# Fitting a nanobody to a PilZ domain

A glutamine on a small helix stands out at this site on a bacterial PilZ domain-containing protein. It has an acidic residue on either side and a partly greasy strand hairpin nearby, and the starting nanobody meets it with both CDR2 and CDR3.

The target: MFRRVPAELPVELEVGGATLQTTTANISCGGMFLQMDPAQLERQEKLDVLIHLPNRRVPVKLSAEILRNESQQRPGVALQFQGLYNDNILAIEKFVKGKLN

The starting nanobody: QVQLVESGGGLVQTGGSLRLSCAASGRTSSIYATGWFRQAPGKEREFVSSISSNGNNTFYANSVKGRFTISRDNAKNTVYLQMNSLKAEDTAVYYCAALLNKGLNAIKPENYDYWGQGTQVTVSS

Folding the sequences together gives this model.
């Protein structure tokens, strides 16, 4: 049961042979919301992301699925993290718990 | 209705640095993103870097990531491309371009509406 926290974290992702650098508006242990135009991703459904957490020198690398929700009210891209619980998800969990406490 | 003027090109040694500028005038509030493209003789125009007008989204071609930095100065309506650790393969005419339609991908040159005349960058060994 992971709540989203407001946070503007640097994120990098690959698009068409280029690297996009953007920021989150919020993040949880299960996903994040990026401040970017979804048209930049065209028809991609999945991608790898690098998330720069303030308490780590090495960014967290995760695979994510792009969530396309017609009821979305704000501009941006919602991502759902994929794969098994691991050290990368744990790093995000520690960050999120620190914000909630 | 948007005019773009590049400056800052020139001759530089391998490993050197240059800073390109793209000054925009006219209806600059309509610009969604500003991009840099380059074209070497006998090659097709290729994407280098772009920045959204709000500054929140930057793209880098993988060949320049870590060496080039795009930035903007809102007060001057100017976008900069800081080029460090230059290589001979960076030799090209560099073009600044403006993308007005936010629904279009910023890495594709065919999506850009206005173009500058270009500035030559030559990296000598």
């Amino acid at each position: 049961m992971f709540r989203r926290v407001p946070a503007e974290l640097p994120v990098e992702l690959e698009v068409g042979g280029a690297t996009l650098q953007t920021t989150t508006a919020n993040i949880s242990c299960g996903g994040m919301f990026l401040q970017m135009d979804p048209a930049q991703l065209e028809r991609q459904e999945k991608l790898d992301v690098l998330i720069h957490l303030p308490n780590r020198r090495v960014p967290v690398k995760l695979s994510a699925e792009i969530l396309r929700n017609e009821s979305q009210q704000r501009p941006g891209v919602a991502l759902q993290f994929q794969g098994l619980y691991n050290d990368n998800i744990l790093a995000i969990e520690k960050f999120v718990k620190g914000k909630l406490n | 209705q948007v005019q773009l003027v590049e400056s800052g090109g020139g001759l530089v040694q391998t490993g050197g640095s240059l800073r390109l500028s793209c000054a925009a005038s006219g209806r600059t509030s309509s610009i969604y993103a500003t991009g840099w493209f380059r074209q070497a003789p006998g090659k097709e125009r290729e994407f280098v870097s772009s920045i959204s007008s709000n500054g929140n989204n930057t793209f880098y071609a993988n060949s320049v990531k870590g060496r080039f930095t795009i930035s903007r100065d809102n007060a001057k309506n100017t976008v900069y491309l800081q080029m460090n650790s230059l290589k001979a393969e960076d030799t090209a005419v560099y073009y600044c371009a403006a993308l007005l339609n936010k629904g279009l991908n910023a890495i594709k040159p065919e999506n850009y509406d206005y173009w500058g005349q270009g500035t030559q960058v030559t990296v000598s060994s």

Every structure and binding effect here is computed, and none is measured. Positions count straight along each chain, without antibody numbering.

That glutamine is the target's Q40, flanked by D37 and E42. The binder's CDR2 and adjoining framework run alongside the target strand holding T19, L20 and Q21, while CDR1 reaches toward D37. Each mutant is built on the incumbent, the best design up to that point, and compared with it.

## CDR2 and the rim around target D37

How does N to V at position 57 alter recognition of the target? Predicted recognition improves, and this mutant becomes the incumbent. In CDR2, N57 hydrogen-bonds to target T22 and the Q35 backbone while resting against M36. Valine gives up those bonds and settles against target L20 and M36, and the backbone of binder N56 picks up T22. Hydrogen bonds from binder N62 to target E14 and binder N105 to target E42 also go. A small hydrocarbon probably suits this greasy patch better than an amide.

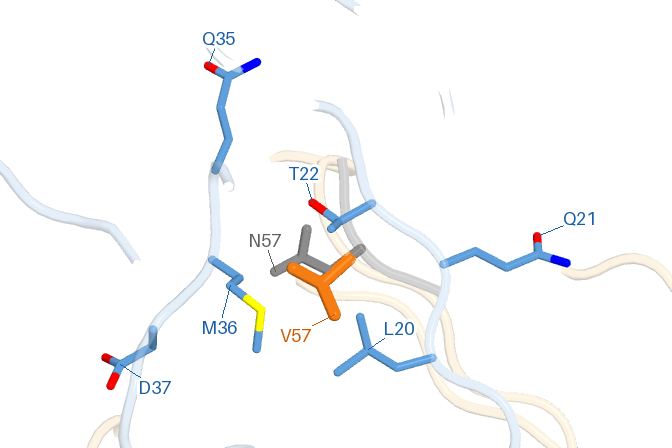
N to V at position 57 near target L20, T22, Q35 and M36, with the old side chain gray, the new one orange and target residues blue. Each close-up shows one of several predicted models, with close polar atoms joined by dashes; the text goes by what most predictions agree on, which may be fewer bonds.

Were the binder to carry Y to H at position 32, how would it fare? Likely worse than the incumbent. In the incumbent, this CDR1 tyrosine only grazes target D37 and Q40, and histidine grazes D37 alone. The shorter ring may cover the rim less well, though such faint contacts explain little.

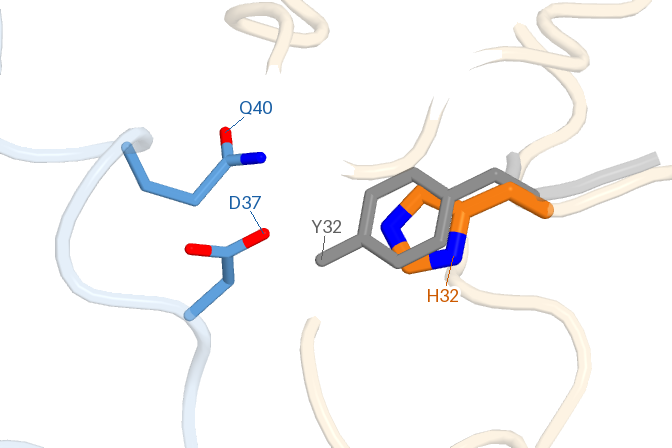
Y to H at position 32, with target D37 and Q40.

I need a binder at least as good as the incumbent, so does V to S at position 57 with G to Y at position 103 clear that bar? No, it is predicted to fall short. Serine trades valine's snug fit against target L20 and M36 for glancing contacts. In CDR3, tyrosine merely skims target A39, as glycine does. Lost hydrophobic contact is a plausible cause, but the replacements cannot be judged separately.

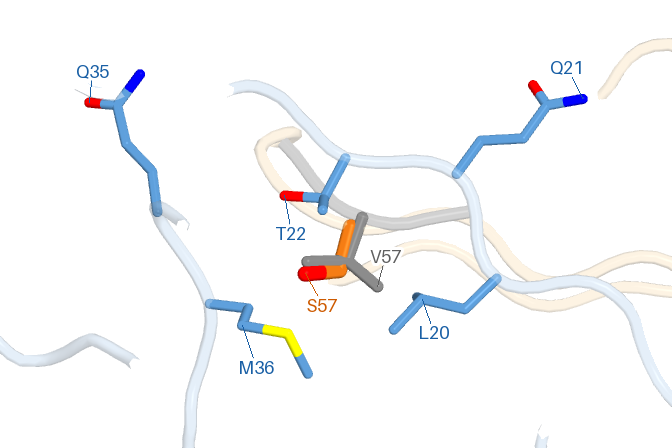
V to S at position 57, with target L20, Q21, T22, Q35 and M36.

## Across the site, from the helix to the hairpin

Is A to T at position 106 a gain-of-affinity replacement? No, it reduces predicted affinity. Both residues hydrogen-bond to target Q40 through their CDR3 backbone, and the mutant even gains contacts elsewhere, including binder F59 with target A18. The contacts do not explain the drop, though a branched side chain might strain this turn.

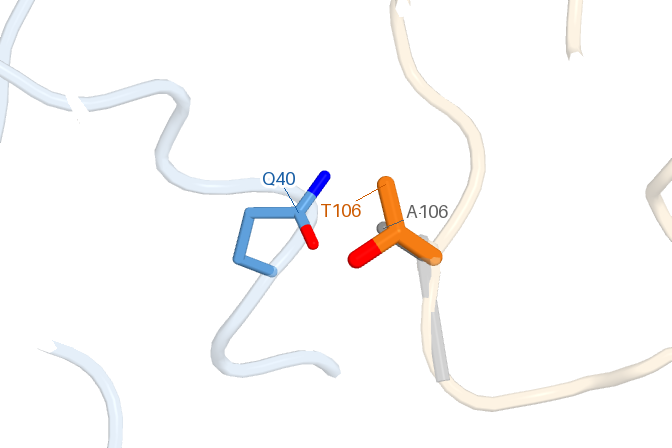
A to T at position 106, with target Q40.

What does Y to R at position 32 do to recognition? In the prediction it worsens sharply. Arginine turns tyrosine's light touch into a salt bridge with target D37. Among other shifts, binder L104 meets target A39 and binder N105 loses its hydrogen bond to the target's Q40 backbone. An exposed charge pair often earns little because both partners must shed water. With histidine also worse, the tyrosine ring itself seems to matter.

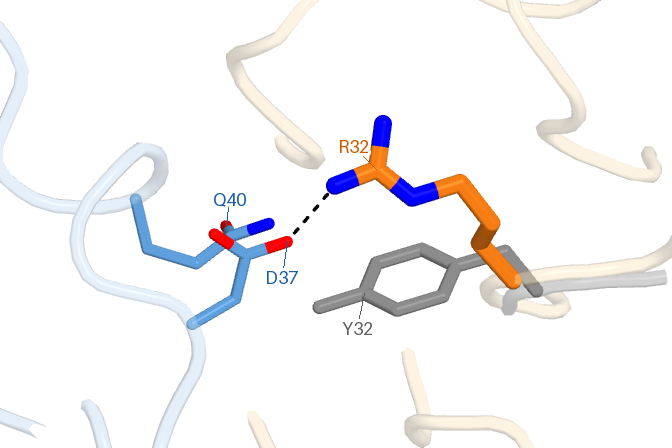
Y to R at position 32, with target D37 and Q40.

How would a binder with T to N at position 58 and I to V at position 107 fare? Likely far worse than the incumbent. In CDR2, asparagine keeps the backbone pairing with target Q21 but loses threonine's side-chain hydrogen bond to it. In CDR3, isoleucine lies against target G16 at the hairpin's tip, whereas the shorter valine only brushes A18. Either change could contribute.

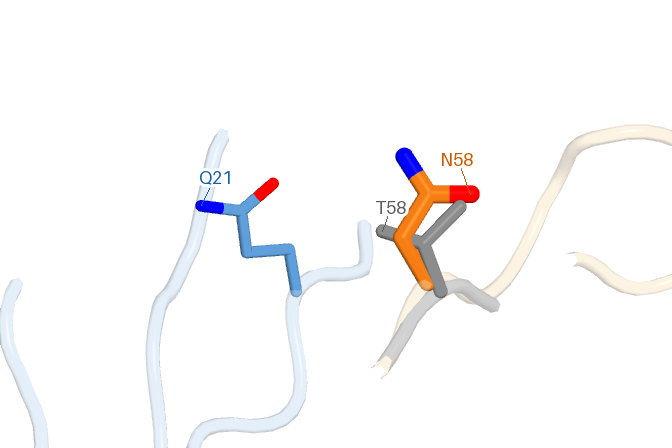
T to N at position 58, with target Q21.

Does K to S at position 102 at least equal the incumbent? Yes, it is predicted to match it, and the incumbent stays. Lysine and serine both sit at the edge of contact with target D37, A39 and Q40. This CDR3 charge appears to add little, despite the acid nearby.

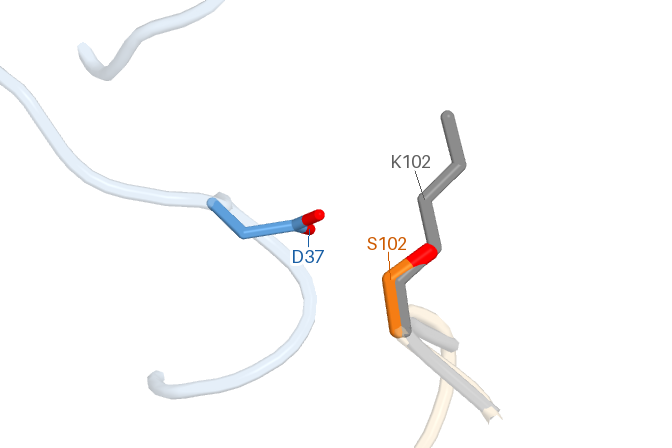
K to S at position 102, with target D37.

Does I to L at position 107 raise affinity? No, predicted affinity is essentially unchanged, so isoleucine stays. Leucine keeps the contact with target G16 and spreads onto V15 and A18. The hairpin tip seems to accept either shape of a hydrocarbon this size, without rewarding the wider footprint.

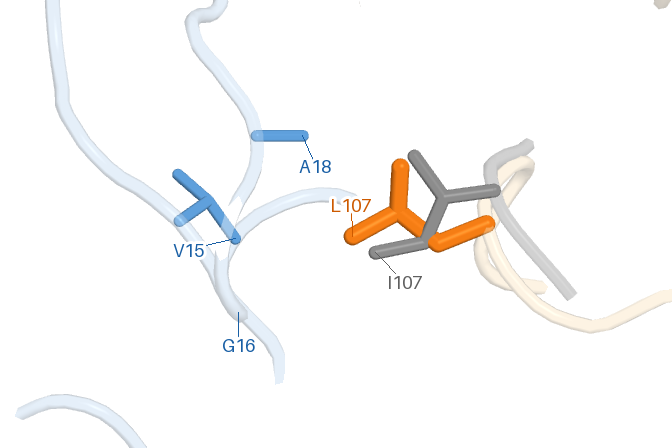
I to L at position 107, with target V15, G16 and A18.

How do V to P at position 57 and L to F at position 104 affect recognition? The modelled recognition worsens. Proline still nestles against target L20 and M36, and phenylalanine keeps leucine's backbone hydrogen bond to target Q40. Binder N56 shifts, however, exchanging its backbone bond to target T22 for side-on contact and a hydrogen bond to T23. Proline's rigidity may be reshaping CDR2, but the phenylalanine could also be responsible.

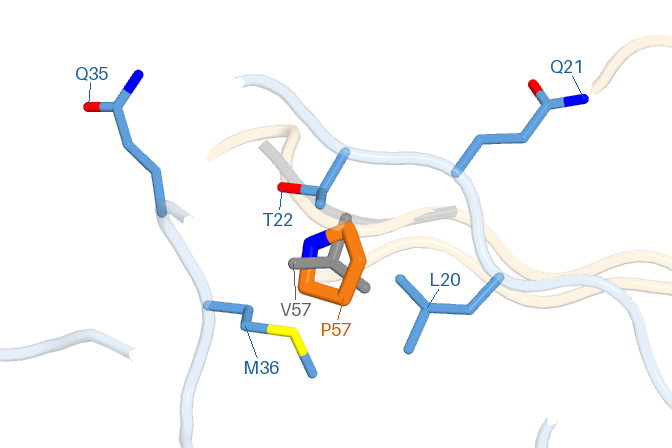
V to P at position 57, with target L20, Q21, T22, Q35 and M36.

## Target E42 and the strand edge

If the binder carried K to Y at position 108, how would it compare? Likely better, and this mutant takes over as the incumbent. The CDR3 lysine forms a salt bridge with target E42. Tyrosine hydrogen-bonds to the same glutamate and also lies against it. Keeping a polar partner for the acid while covering more surface probably outweighs an exposed charge pair.

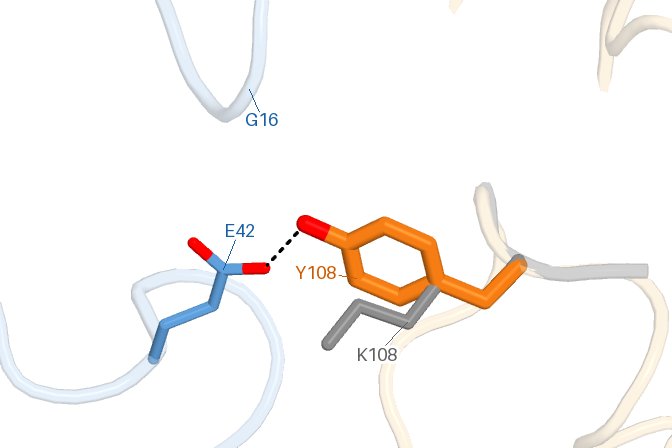
K to Y at position 108, with target G16 and E42.

Does T to S at position 58 meet the incumbent's standard? Yes, the prediction puts it level, and threonine is retained. Serine loses the side-chain hydrogen bond to target Q21 but keeps the backbone pairing. That suggests the main chain does the useful work here.

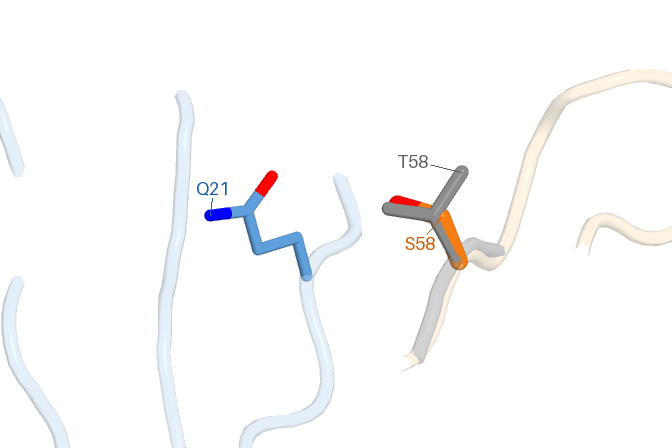
T to S at position 58, with target Q21.

Is I to V at position 107, on its own, a gain for affinity? No, computed affinity falls. Valine again loses target G16 and scarcely reaches A18. Since leucine is tolerated, reach to the hairpin tip seems to be the requirement. This may account for part of the earlier loss alongside N58.

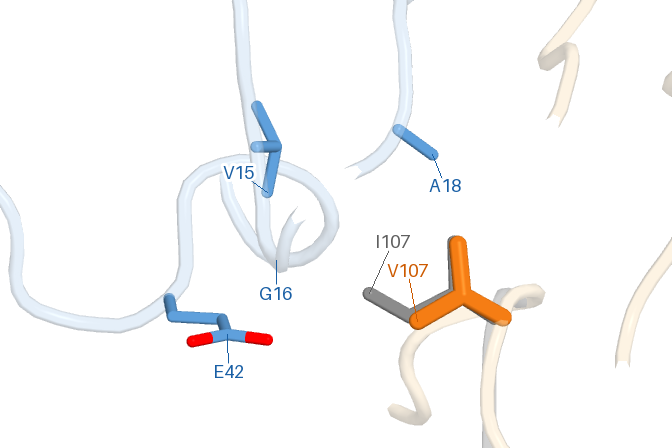
I to V at position 107, with target V15, G16, A18 and E42.

How does recognition respond to F to M at position 59 with N to G at position 105? It is predicted to stay about the same, and neither is carried forward. In CDR2, F59 spans target V15, L20 and Q40, while methionine holds only L20. In CDR3, glycine gives up asparagine's hydrogen bond to the target's Q40 backbone and its contact with E42. Binder N62 gains a backbone bond to target G17. The lost contacts may be dispensable, or the effects may cancel.

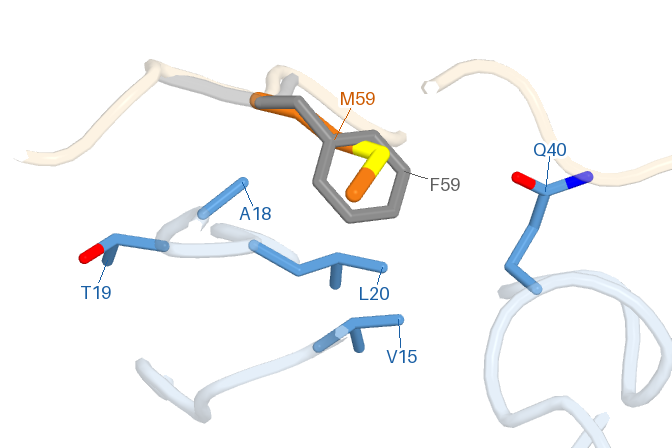
F to M at position 59, with target V15, A18, T19, L20 and Q40.

Suppose the binder had V to L at position 57 and T to D at position 58: how would it do? Likely far worse than the incumbent. Leucine keeps target L20 and M36 and extends to Q40, while aspartate keeps only the backbone pairing with target Q21. Serine loses the same side-chain bond harmlessly, so that is an unlikely cause. Crowding by leucine, or a negative charge approaching an acidic surface, might be to blame.

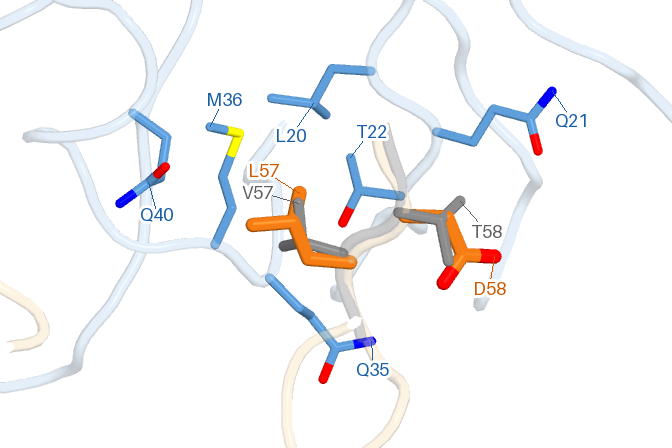
V to L at position 57 and T to D at position 58, with target L20, Q21, M36 and Q40.

Is the mutant with T to F at position 58 at least as good as the incumbent? Yes, it is expected to match it, without displacing it. Phenylalanine preserves the backbone pairing with target Q21 and drops the side-chain bond. That both serine and a large ring fit suggests size matters little here.

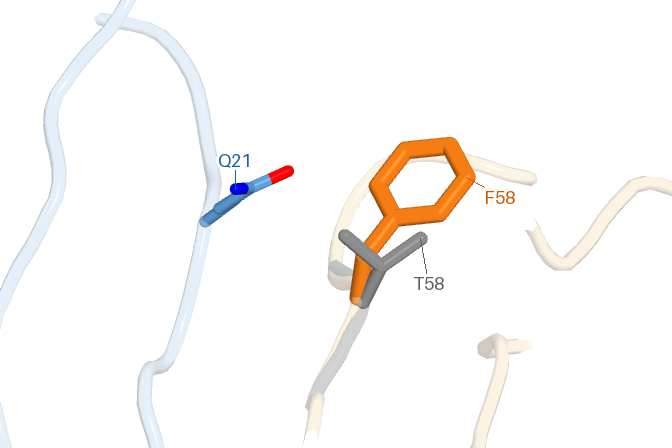
T to F at position 58, with target Q21.

## CDR3 along target Q40 and E42

Do L to K at position 104 and N to V at position 105 increase affinity? Yes, predicted affinity improves, making this the incumbent. Lysine keeps the backbone hydrogen bond to target Q40. Valine stays against target E42 but loses asparagine's bond to the Q40 backbone, and binder T58 loses its side-chain bond to target Q21. These contacts do not explain the gain. Lysine may complement the acidic surroundings, or valine may steady the loop, but neither is tested alone.

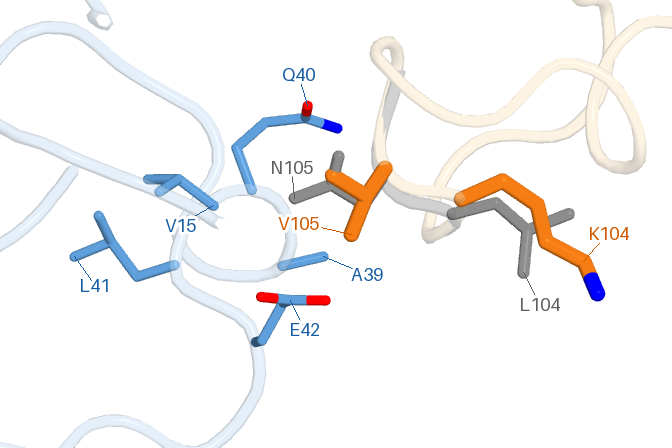
L to K at position 104 and N to V at position 105, with target A39, Q40 and E42.

How does A to P at position 106 change recognition? It is predicted to worsen. Proline has no backbone NH to donate, and the position loses its hold on target Q40. Binder K104 and F59 also let go of Q40, and binder V105 leaves target E42, although binder V57 now touches Q40. As threonine is also worse, this turn probably needs a small residue with a free backbone NH.

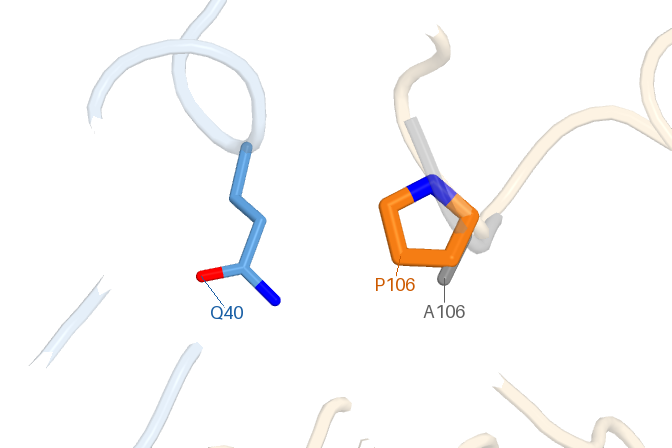
A to P at position 106, with target Q40.

Were the binder to carry Y to K at position 108, where would it stand? Likely below the incumbent. The salt bridge with target E42 returns in place of the ring's contact and hydrogen bond. New hydrogen bonds from binder T58 to target Q21 and binder G103 to target D37 do not make up the difference. The preference for tyrosine thus holds in both backgrounds.

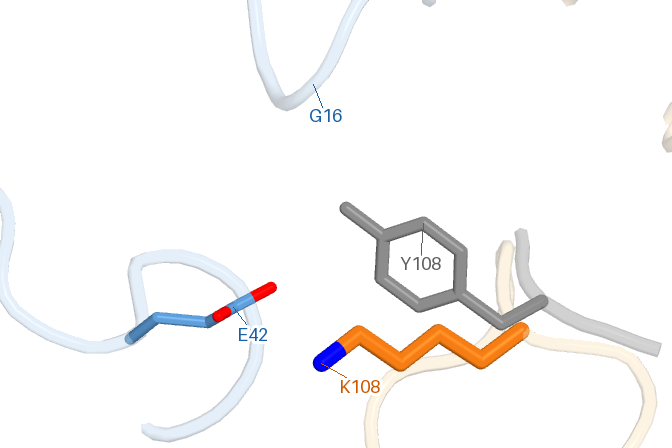
Y to K at position 108, with target G16 and E42.

## The assembled interface

The best design carries V57, K104, V105 and Y108. It is predicted to bind far better than the starting nanobody, and its modelled interface is a confident one.

Its sequence: QVQLVESGGGLVQTGGSLRLSCAASGRTSSIYATGWFRQAPGKEREFVSSISSNGNVTFYANSVKGRFTISRDNAKNTVYLQMNSLKAEDTAVYYCAALLNKGKVAIYPENYDYWGQGTQVTVSS

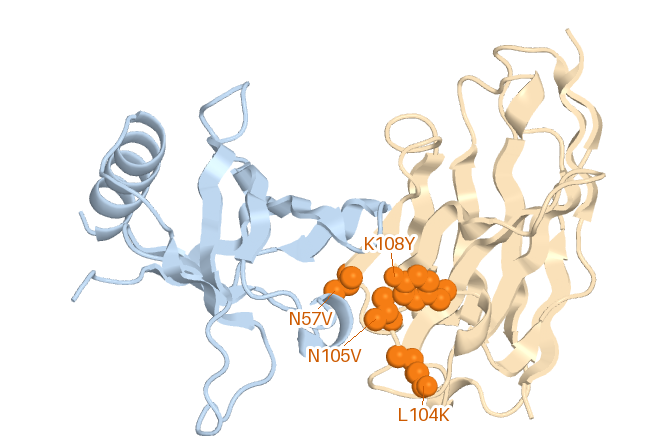
The final complex, with the target pale blue, the binder pale orange and side chains that differ from the start as orange spheres.

The predictions favor a binder that pairs its backbone with the target strand, through positions 58 and 60 to target Q21 and T19, and holds target Q40 with the backbone at 104 and 106. Position 58 accepts threonine, serine or phenylalanine, while 106 does best as alanine. Binder F47, N62 and K65 add framework contacts along the hairpin, but their importance is untested.

For side chains, the predictions favor a compact hydrophobe, valine, at 57 against target L20 and M36, and isoleucine or leucine at 107 to reach target G16. They favor K104 and V105 as a pair, and tyrosines at 32 and 108 facing target D37 and E42.

They argue against swapping those tyrosines for positive charges, even when a salt bridge forms, as well as histidine at 32, valine at 107, and threonine or proline at 106. Serine, proline or leucine at 57 and asparagine or aspartate at 58 deserve caution, although each loses only in combination with another replacement.